The target is the chaperone NapD, or possibly one domain of it, from the Terrabacteria group.

Target sequence: MVISSLVVETMPDRTDDVARELALREGVEVHETNGHKIVVTIEADTVDDSHDIASGFIGIEGVTGINLVYANFEDDPTLAEAGTR

Its site combines a helix face with nearby strands and loops, and the binder is an antibody Fv.

Starting design: VH: QVQLQQSGPRLVRPSQTLSLTCAISGDSSSSGIVAWSWIRQSPSRGLEWLGRTYYFLKWWNDYAVSVKSRITVNPDTSRNQFTLQLNSVTPEDTALYYCAREEEAEGGGGHLYISYWGQGTLVTVSS VL: QSALTQPASVSGSPGQSITISCTGTSSDGVNINYVNWYQQHPDKAPKVLLYEDSKRPSGVSSRFSGSKSGNTASLTISGLQAEDQADYHCSSGFIYSLTVFGGGTKLTVL

Computed backbone of the complex, before any changes:
């Protein structure tokens, strides 16, 4: 199980709609909104699953940027060589 | 200043794997993520981005949908280079291939632009 | 896959201003929040002309400017010169996703 934390940036008039759409995604939890920035976590089985989920966010209308803040993937069963912590 | 120098075969037979190498030299600072990518150009398709590799906590890849099943882009940090492998080529893969450095814009947010391009390698896929 | 739409060609006379457009489609899911422009002379690799819609790298003339309104970005070349005759490509790239190019615009200086 992998947990990633991201900040999703939005257009000013799209923040609430984007937050609602993010919250509908499997494994995605919206934690807070600060201005036009939305803090989310992704819980997935593997690092690759987490990356696939995050890669879909840019397709949401009004998303202007995504910043990965932190990831814990030492518990990913598919990794032979985990990245840095 | 970064320089990108490409190498690899210029003729590949159909069904084989196209392999190219891009050597990185010079020094440049960046305020964000740096990615190493491959782009090709042909008269019929113009510029076509193929894929990238980049490091953030681990090495990641993003690949164009059109080639995702056939492409691999790998870093080789010990030799300061990165590679393209494109499997099962056909004559439609004939193109001028570029390696490139993409970097995150100063505003952050994951937006990339190509700061440097390699010199180009014309690859012909023919029997 | 996503496309950025550019005119196939544009022409102008020395000293004029010309504008090249780059329009994304929302139906493809392409995010064009920042658009980049590349100049390519014949038989040469492209090189960055503008990034983040309007920022110029060191060494790029102030005759090149960029703007964006809605889903359309624009490259404007003022004081057109013979050496501006080249192909111009718009692009948008995003980590975790794709980089896409427009079809390119051939600029002819008359």
């Amino acid at each position: 199980m992998v947990i990633s934390s991201l900040v999703v940036e939005t257009m000013p008039d799209r923040t609430d709609d984007v937050a609602r759409e993010l919250a509908l995604r499997e494994g995605v939890e919206v934690h807070e909104t600060n201005g036009h920035k939305i803090v989310v976590t992704i819980e997935a089985d593997t690092v690759d699953d987490s990356h696939d989920i995050a890669s879909g966010f840019i397709g949401i209308e009004g998303v202007t940027g995504i910043n990965l803040v932190y990831a814990n993937f030492e518990d990913d069963p598919t990794l032979a060589e985990a990245g840095t912590r | 200043q970064v320089q990108l120098q490409q190498s690899g075969p210029r003729l590949v037979r159909p069904s084989q794997t196209l392999s190219l190498t891009c050597a990185i030299s010079g020094d440049s600072s960046s305020s964000g993520i740096v990615a190493w990518s491959w782009i090709r150009q042909s008269p019929s398709r113009g510029l076509e981005w193929l894929g990238r590799t980049y490091y953030f906590l681990k090495w990641w890849n993003d690949y164009a949908v059109s080639v995702k099943s056939r492409i691999t882009v790998n870093p080789d940090t010990s030799r300061n280079q990165f590679t393209l492998q494109l499997n099962s080529v056909t004559p439609e893969d004939t193109a001028l291939y570029y390696c490139a450095r993409e970097e995150e814009a100063e505003g952050g947010g994951g937006h990339l632009y190509i700061s440097y391009w390699g010199q180009g390698t014309l690859v012909t896929v023919s029997s | 896959q996503s496309a950025l739409t550019q005119p196939a060609s544009v022409s102008g006379s020395p000293g004029q201003s010309i504008t090249i457009s780059c329009t994304g489609t929302s139906s493809d899911g392409v995010n064009i929040n920042y658009v980049n422009w590349y100049q390519q002379h014949p038989d040469k690799a492209p090189k960055v002309l503008l990034y983040e819609d309007s920022k110029r790298p060191s060494g790029v003339s102030s005759r090149f400017s960029g703007s964006k309104s809605g889903n359309t970005a624009s490259l404007t070349i003022s004081g057109l010169q013979a050496e501006d005759q080249a192909d111009y490509h718009c692009s948008s790239g995003f980590i975790y996703s794709l980089t896409v190019f427009g079809g390119g615009t051939k600029l002819t200086v008359l």

Binder residues carry H: for the heavy chain or L: for the light chain, and target residues have no prefix. Numbering is sequential along each chain rather than by an antibody scheme. All structures and effects here are model predictions, untested by experiment.

At the start, CDR-H2 meets the target helix, with H:Tyr54 hydrogen-bonding to His51 and H:Trp60 lying against Val47 and His51. In CDR-H3, the backbone of H:Gly109 hydrogen-bonds to strand residues Ile66 and Asn67. CDR-L3 spans helix and strand through L:Phe94 and L:Tyr96, while CDR-L1 reaches the Val63 backbone.

Trial 1 combines H:W60V with L:D28G and is predicted to stabilize the complex. The valine keeps the tryptophan's contact with His51 but gives up Val47. H:Leu57 now reaches Val47 and H:Phe56 reaches His51, which suggests that removing the bulky indole lets its neighbours settle against the helix. Position L:28, in CDR-L1, has no stable target contact before or after. The two effects cannot be separated, and both replacements are kept.

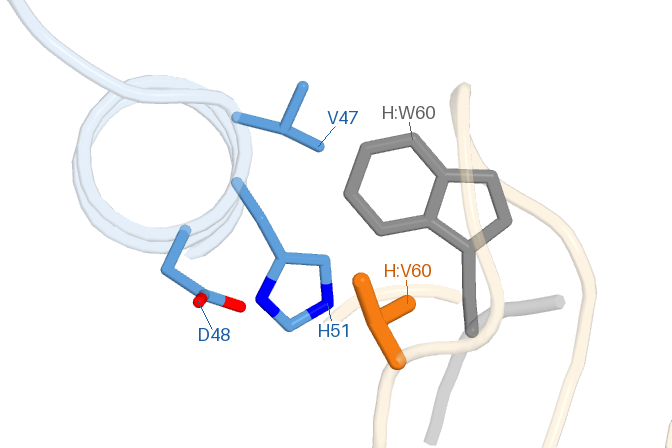
H:W60V beside Val47, Asp48 and His51, with the old side chain in gray, the new one in orange and target residues in blue. These views use one predicted model apiece and draw its polar contacts as dashes; the text counts only contacts that most of the models share.

Trial 2 makes H:L57D, and predicted binding is weaker than for the best design so far. This CDR-H2 leucine rests against Val47, Ala71 and Phe73, whereas aspartate only grazes Tyr70. The binder shifts and gains some contacts elsewhere, but H:Phe56 leaves His51. A short, charged side chain probably suits these nonpolar partners poorly. The leucine stays.

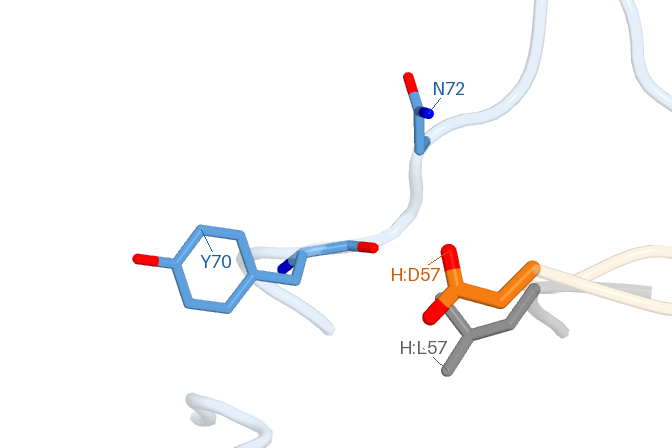
H:L57D near Tyr70 and Asn72, with the old binder superimposed on the new pose.

Trial 3, L:Y96F, is predicted to be helpful. Phenylalanine retains the tyrosine's contacts with His51, Ser55 and Ile66, adds Ala54 and Leu68, and forms a backbone hydrogen bond to Ser55. Elsewhere, H:Ile33 meets Leu68 and H:Gly110 bonds backbone to backbone with Ile66. Without its hydroxyl, the ring seems to fit more closely into the largely nonpolar surface between helix and strand. The replacement is carried forward.

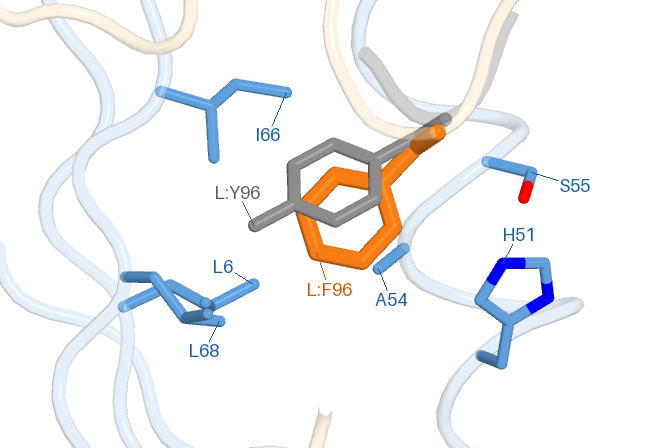
L:Y96F among Leu6, His51, Ala54, Ser55, Ile66 and Leu68.

Trial 4 pairs H:Y54F with L:F96W, and predicted binding is much weaker. Losing the H:Tyr54 hydroxyl reduces a hydrogen bond with His51 to simple packing. The tryptophan reaches Leu6 and bonds to the Ile66 backbone, but loses Ala54, Ser55 and Leu68. The missing hydroxyl, the larger ring or both could be responsible, and neither replacement is kept.

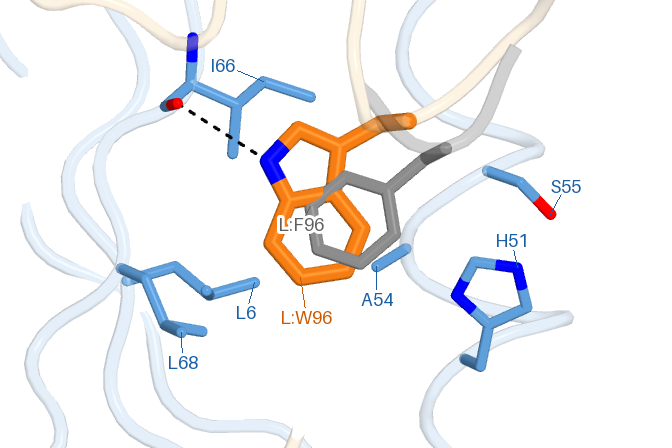
L:F96W among Leu6, His51, Ala54, Ser55, Ile66 and Leu68.

Trial 5 introduces H:I114F in CDR-H3 and is predicted to be advantageous. Neither side chain holds a steady contact with the target. The pose changes, with H:Phe56 gaining Ser4 and L:Asn31 bonding to the Val63 backbone, while H:Leu57 leaves Phe73 and H:Trp59 leaves Arg85. The effect may be indirect, through packing within the antibody, but the contacts do not establish a cause. H:Phe114 joins the best design so far.

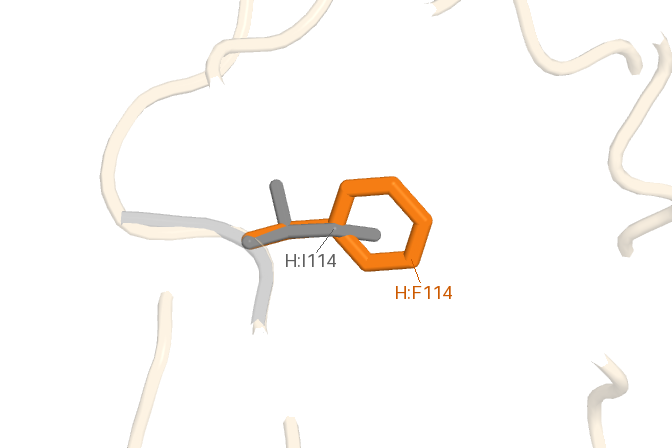
H:I114F with the old binder superimposed on the new pose and no target residue near enough to show.

Trial 6, H:S28P in CDR-H1, is predicted to destabilize the complex. The serine only brushes Pro77, and the proline has no lasting target contact. The binder moves and H:Phe56 loses Ser4. Proline's restricted backbone may alter the loop enough to disturb its neighbours. The serine is retained.

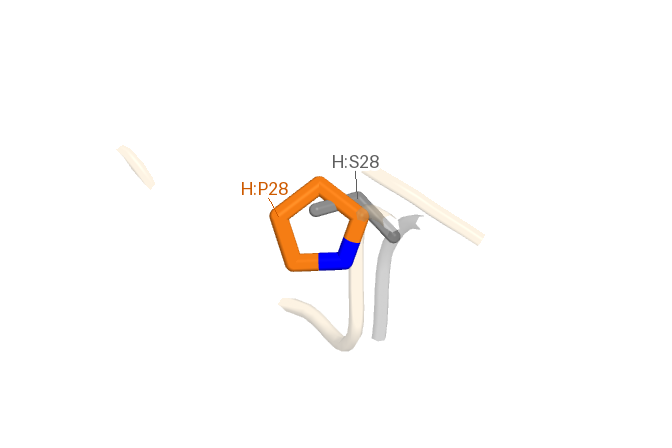
H:S28P with the old binder overlaid on the new pose and no target residue within drawing range.

Trial 7 makes H:G109N and is predicted to be very harmful. Asparagine preserves the backbone pairing with Ile66 but loses the glycine's hydrogen bond to Asn67. In the altered pose, H:Gly110 no longer bonds to Ile66 and L:Phe96 leaves Leu68. This stretch of CDR-H3 may need glycine's small size or backbone freedom to lie along the strand. The replacement is dropped.

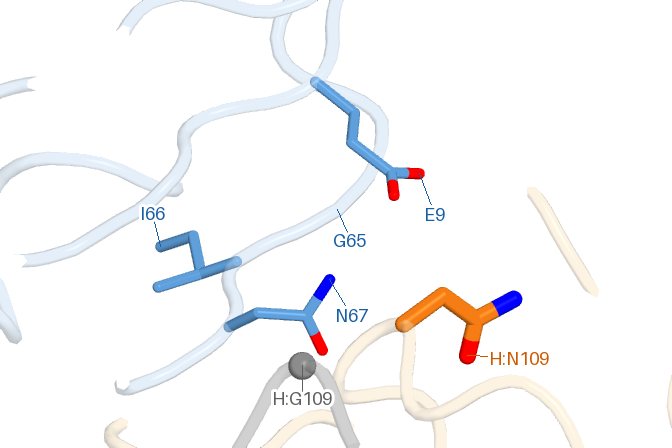
H:G109N beside Glu9, Gly65, Ile66 and Asn67.

Trial 8 combines H:I33G with L:F96Y and is predicted to destabilize the complex greatly. Position H:33, in CDR-H1, has no steady target contact in either design. Restoring tyrosine at L:96 removes the contacts with Ala54 and Leu68 and the backbone bond to Ser55, and H:Gly110 again parts from Ile66. This mirrors trial 3 and points to the hydroxyl, although the new glycine may contribute. Both are discarded.

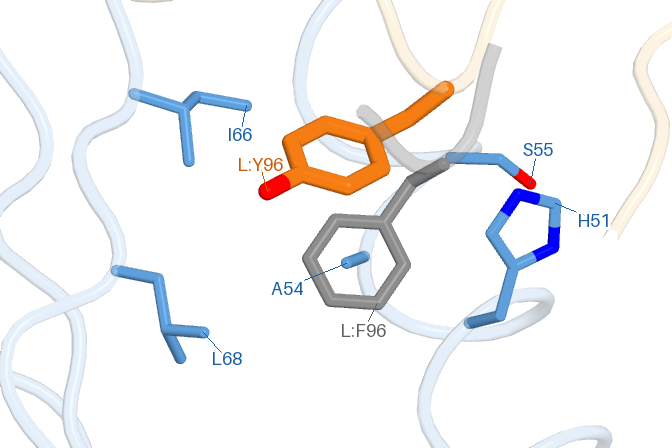
L:F96Y among His51, Ala54, Ser55, Ile66 and Leu68.

Trial 9 makes L:F94M, and predicted binding is stronger. Methionine touches Ile58, Gly65 and Ile66, just as phenylalanine does. The gains lie around it: L:Ile95 reaches Leu68, L:Phe96 reaches Ile58 and H:Phe56 reaches Leu6. A flexible nonpolar chain plausibly covers the same patch while letting other residues approach more closely than a rigid ring allows. The methionine is adopted.

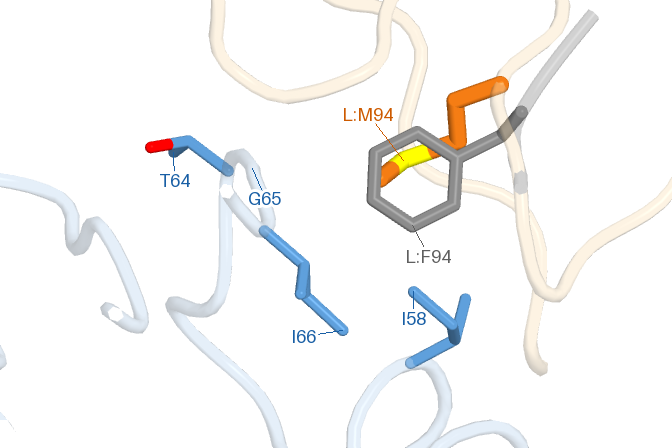
L:F94M beside Ile58, Thr64, Gly65 and Ile66.

Trial 10, H:G109K, is predicted to be severely damaging. Lysine lies against Glu9, forms a salt bridge with it and keeps the backbone bond to Ile66. However, the bond to Asn67 disappears, the pose moves and H:Phe56 loses Leu6. The new charge pair apparently cannot make up for disturbing the fit along the strand. Glycine remains.

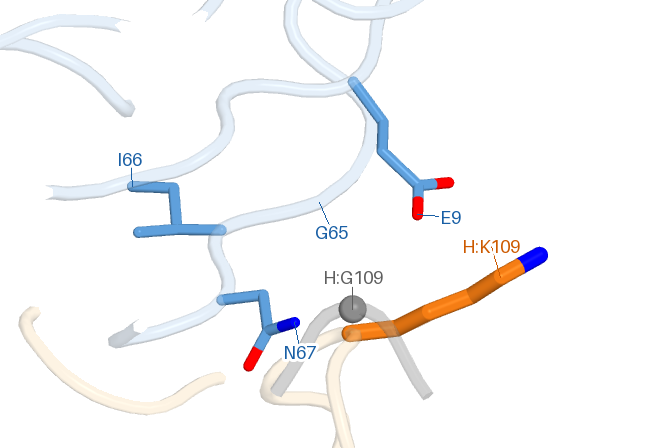
H:G109K beside Glu9, Gly65, Ile66 and Asn67.

Trial 11 joins H:N61Q with H:G110Y, and predicted binding is far weaker. Beforehand, H:Asn61 in CDR-H2 skims His51 and H:Gly110 pairs with the Ile66 backbone. The variant cannot be placed reliably on the target, so its contacts are unknown. A large ring so near the strand could cause crowding, but the trial does not isolate either replacement. Neither is retained.

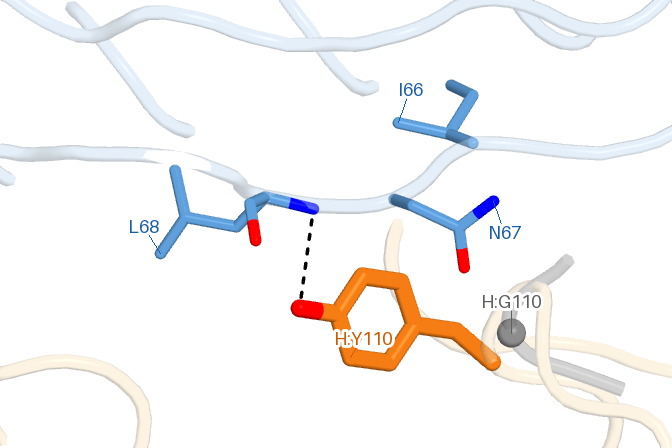
H:G110Y with Ile66, Asn67 and Leu68.

Trial 12 makes H:V60A and is predicted to be strongly destabilizing. Alanine still touches His51, but the binder repositions. H:Leu57 gains Ser50, His51 and Leu68, while H:Tyr54 loses its hydrogen bond to His51, H:Ile33 loses Leu68 and H:Phe56 loses Ser4. Valine may act as a spacer against the helix, a role for which alanine is too small. The valine stays.

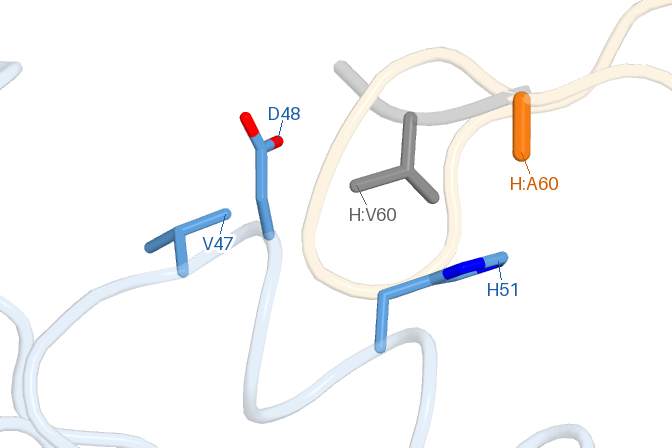
H:V60A beside Val47, Asp48 and His51.

Trial 13 combines H:F56I and H:W59F in CDR-H2, a pair predicted to be very harmful. H:Phe56 spans Ser4, Leu6, Ser50, His51 and Leu68, of which isoleucine keeps only Leu68. At H:59, phenylalanine loses the tryptophan's contact with Thr84. Light-chain contacts with Ile58 and Leu68 also lapse. Reduced aromatic coverage is a likely cause, though each replacement's share is unknown. Both are set aside.

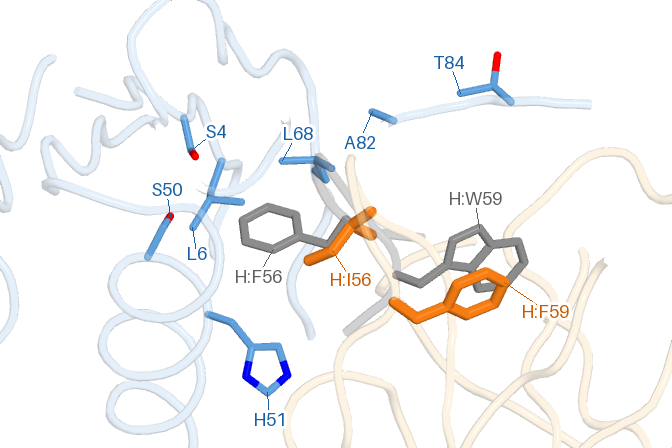
H:F56I and H:W59F with Ser4, Leu6, Ser50, His51, Leu68, Ala82 and Thr84.

Trial 14 introduces H:G109Y, and predicted binding is much weaker. The ring lies against Glu9 and Lys37, and the Ile66 backbone bond survives. The Asn67 bond is lost again, and H:Phe56 withdraws from Ser4 and Leu6. Amide, charged and aromatic side chains all give up the same bond, suggesting that the difficulty lies in adding a side chain here. Glycine is kept.

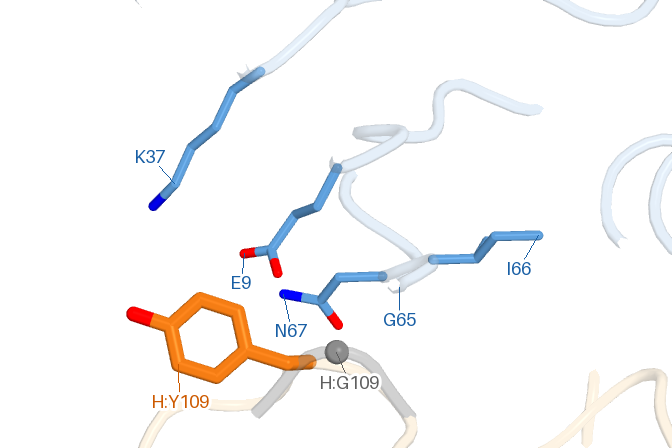
H:G109Y beside Glu9, Lys37, Gly65, Ile66 and Asn67.

Trial 15, L:F96R, is predicted to be highly damaging. The phenylalanine sits among His51, Ala54, Ser55, Ile58, Ile66 and Leu68, while the arginine variant has no dependable bound arrangement. Burying a positive charge in such nonpolar surroundings is probably costly, consistent with the preference for phenylalanine over tyrosine. The best design so far is unchanged.

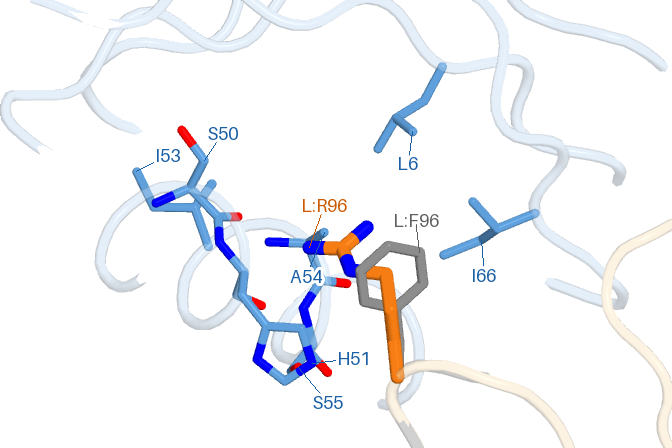
L:F96R overlaid on the earlier design's pose, with Leu6, Ser50, His51, Ile53, Ala54, Ser55 and Ile66.

Trial 16 makes H:V60I and is predicted to destabilize the complex substantially. Isoleucine maintains the His51 contact, but the pose changes. H:Lys58 gains packing against Asp48, while H:Phe56 loses Ser4 and Ser50 and H:Ile33 loses Leu68. Together with the alanine result, this suggests a narrow size window, in which even one extra carbon displaces the neighbours. Valine is retained.

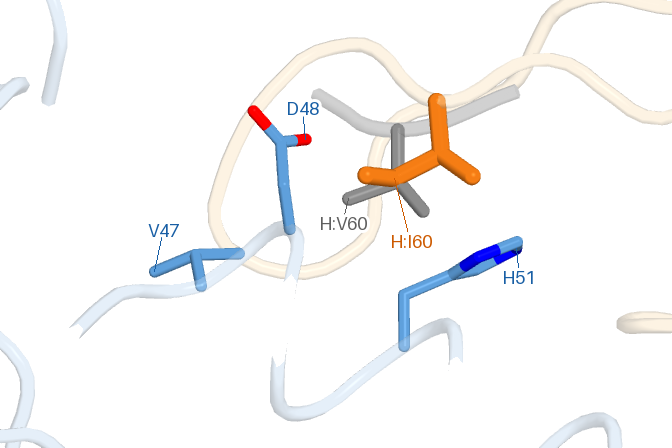
H:V60I beside Val47, Asp48 and His51.

Trial 17 introduces H:Y54E, and predicted binding is far weaker. Tyrosine hydrogen-bonds to His51, whereas glutamate hardly reaches it, and H:Phe56 loses Ser4 and Leu6. Glutamate can pair with histidine in principle, but here it probably lacks the reach and rigid support of the tyrosine ring. The replacement is not kept.

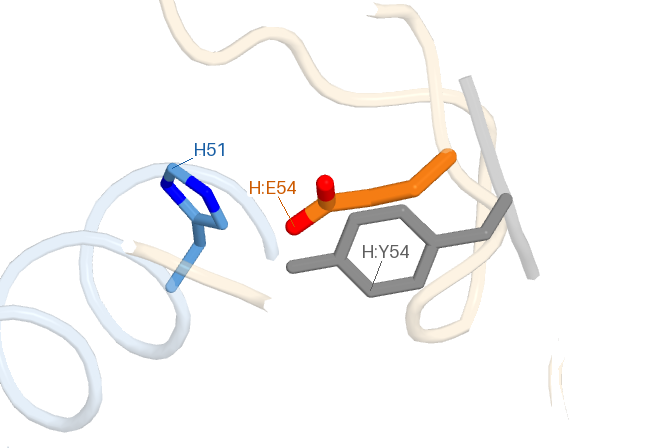
H:Y54E beside His51.

Trial 18 pairs L:M94N with L:I95L and is predicted to be very damaging. Asparagine makes only glancing contact with Thr64 and with the methionine's partners Ile58, Gly65 and Ile66. Leucine loses the isoleucine's contact with Leu68, and neighbouring L:Phe96 loses Ile58 and its backbone bond to Ser55. Added polarity, altered branching or both may loosen CDR-L3. Both replacements are dropped.

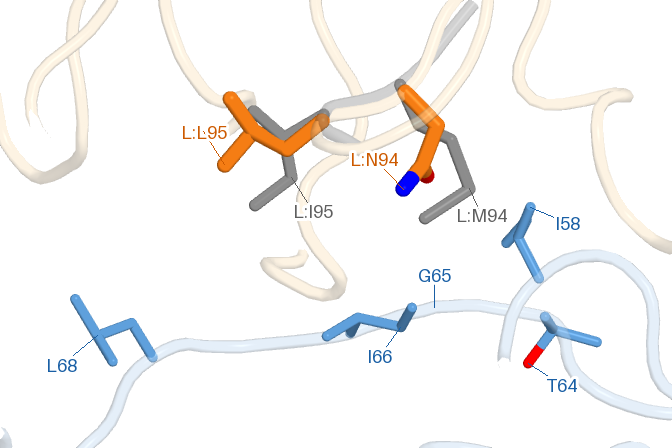
L:M94N and L:I95L with Ile58, Thr64, Gly65, Ile66 and Leu68.

The best design overall comes from trial 9 and carries H:W60V, H:I114F, L:D28G, L:F94M and L:Y96F. Its predicted binding is much stronger than that of the starting design, and its interface is modelled with confidence.

Final design: VH: QVQLQQSGPRLVRPSQTLSLTCAISGDSSSSGIVAWSWIRQSPSRGLEWLGRTYYFLKWVNDYAVSVKSRITVNPDTSRNQFTLQLNSVTPEDTALYYCAREEEAEGGGGHLYFSYWGQGTLVTVSS VL: QSALTQPASVSGSPGQSITISCTGTSSGGVNINYVNWYQQHPDKAPKVLLYEDSKRPSGVSSRFSGSKSGNTASLTISGLQAEDQADYHCSSGMIFSLTVFGGGTKLTVL

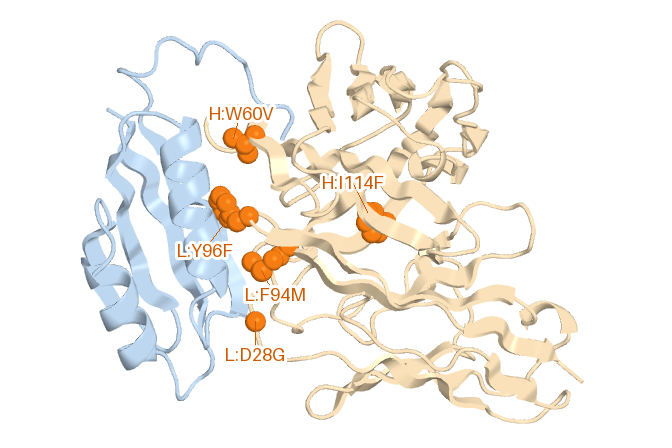
The whole final complex, with the target in pale blue, the binder in pale orange and side chains that differ from the start as orange spheres.

Against this target, the predictions favor nonpolar coverage of the surface between helix and strands. Phenylalanine at L:96 and flexible methionine at L:94 cover the region around Ile58 and Ile66, each supported by a single replacement. H:Phe56 and L:Ile95 add packing at Leu68, although both are varied only in pairs. Along the helix, the favored residues are leucine at H:57 against Val47, and a hydrogen-bonding tyrosine at H:54 and a compact valine at H:60 against His51. Phenylalanine at H:114 is predicted to help without a steady target contact.

Along the strand at Ile66 and Asn67, the predictions favor backbone hydrogen bonding from glycine at H:109 and, less certainly, H:110. They disfavor every side chain tried at H:109, even one that gains a salt bridge. They also argue against a hydroxyl or positive charge at L:96, acidic residues at H:54 and H:57, proline at H:28, and a step up or down in size from valine at H:60.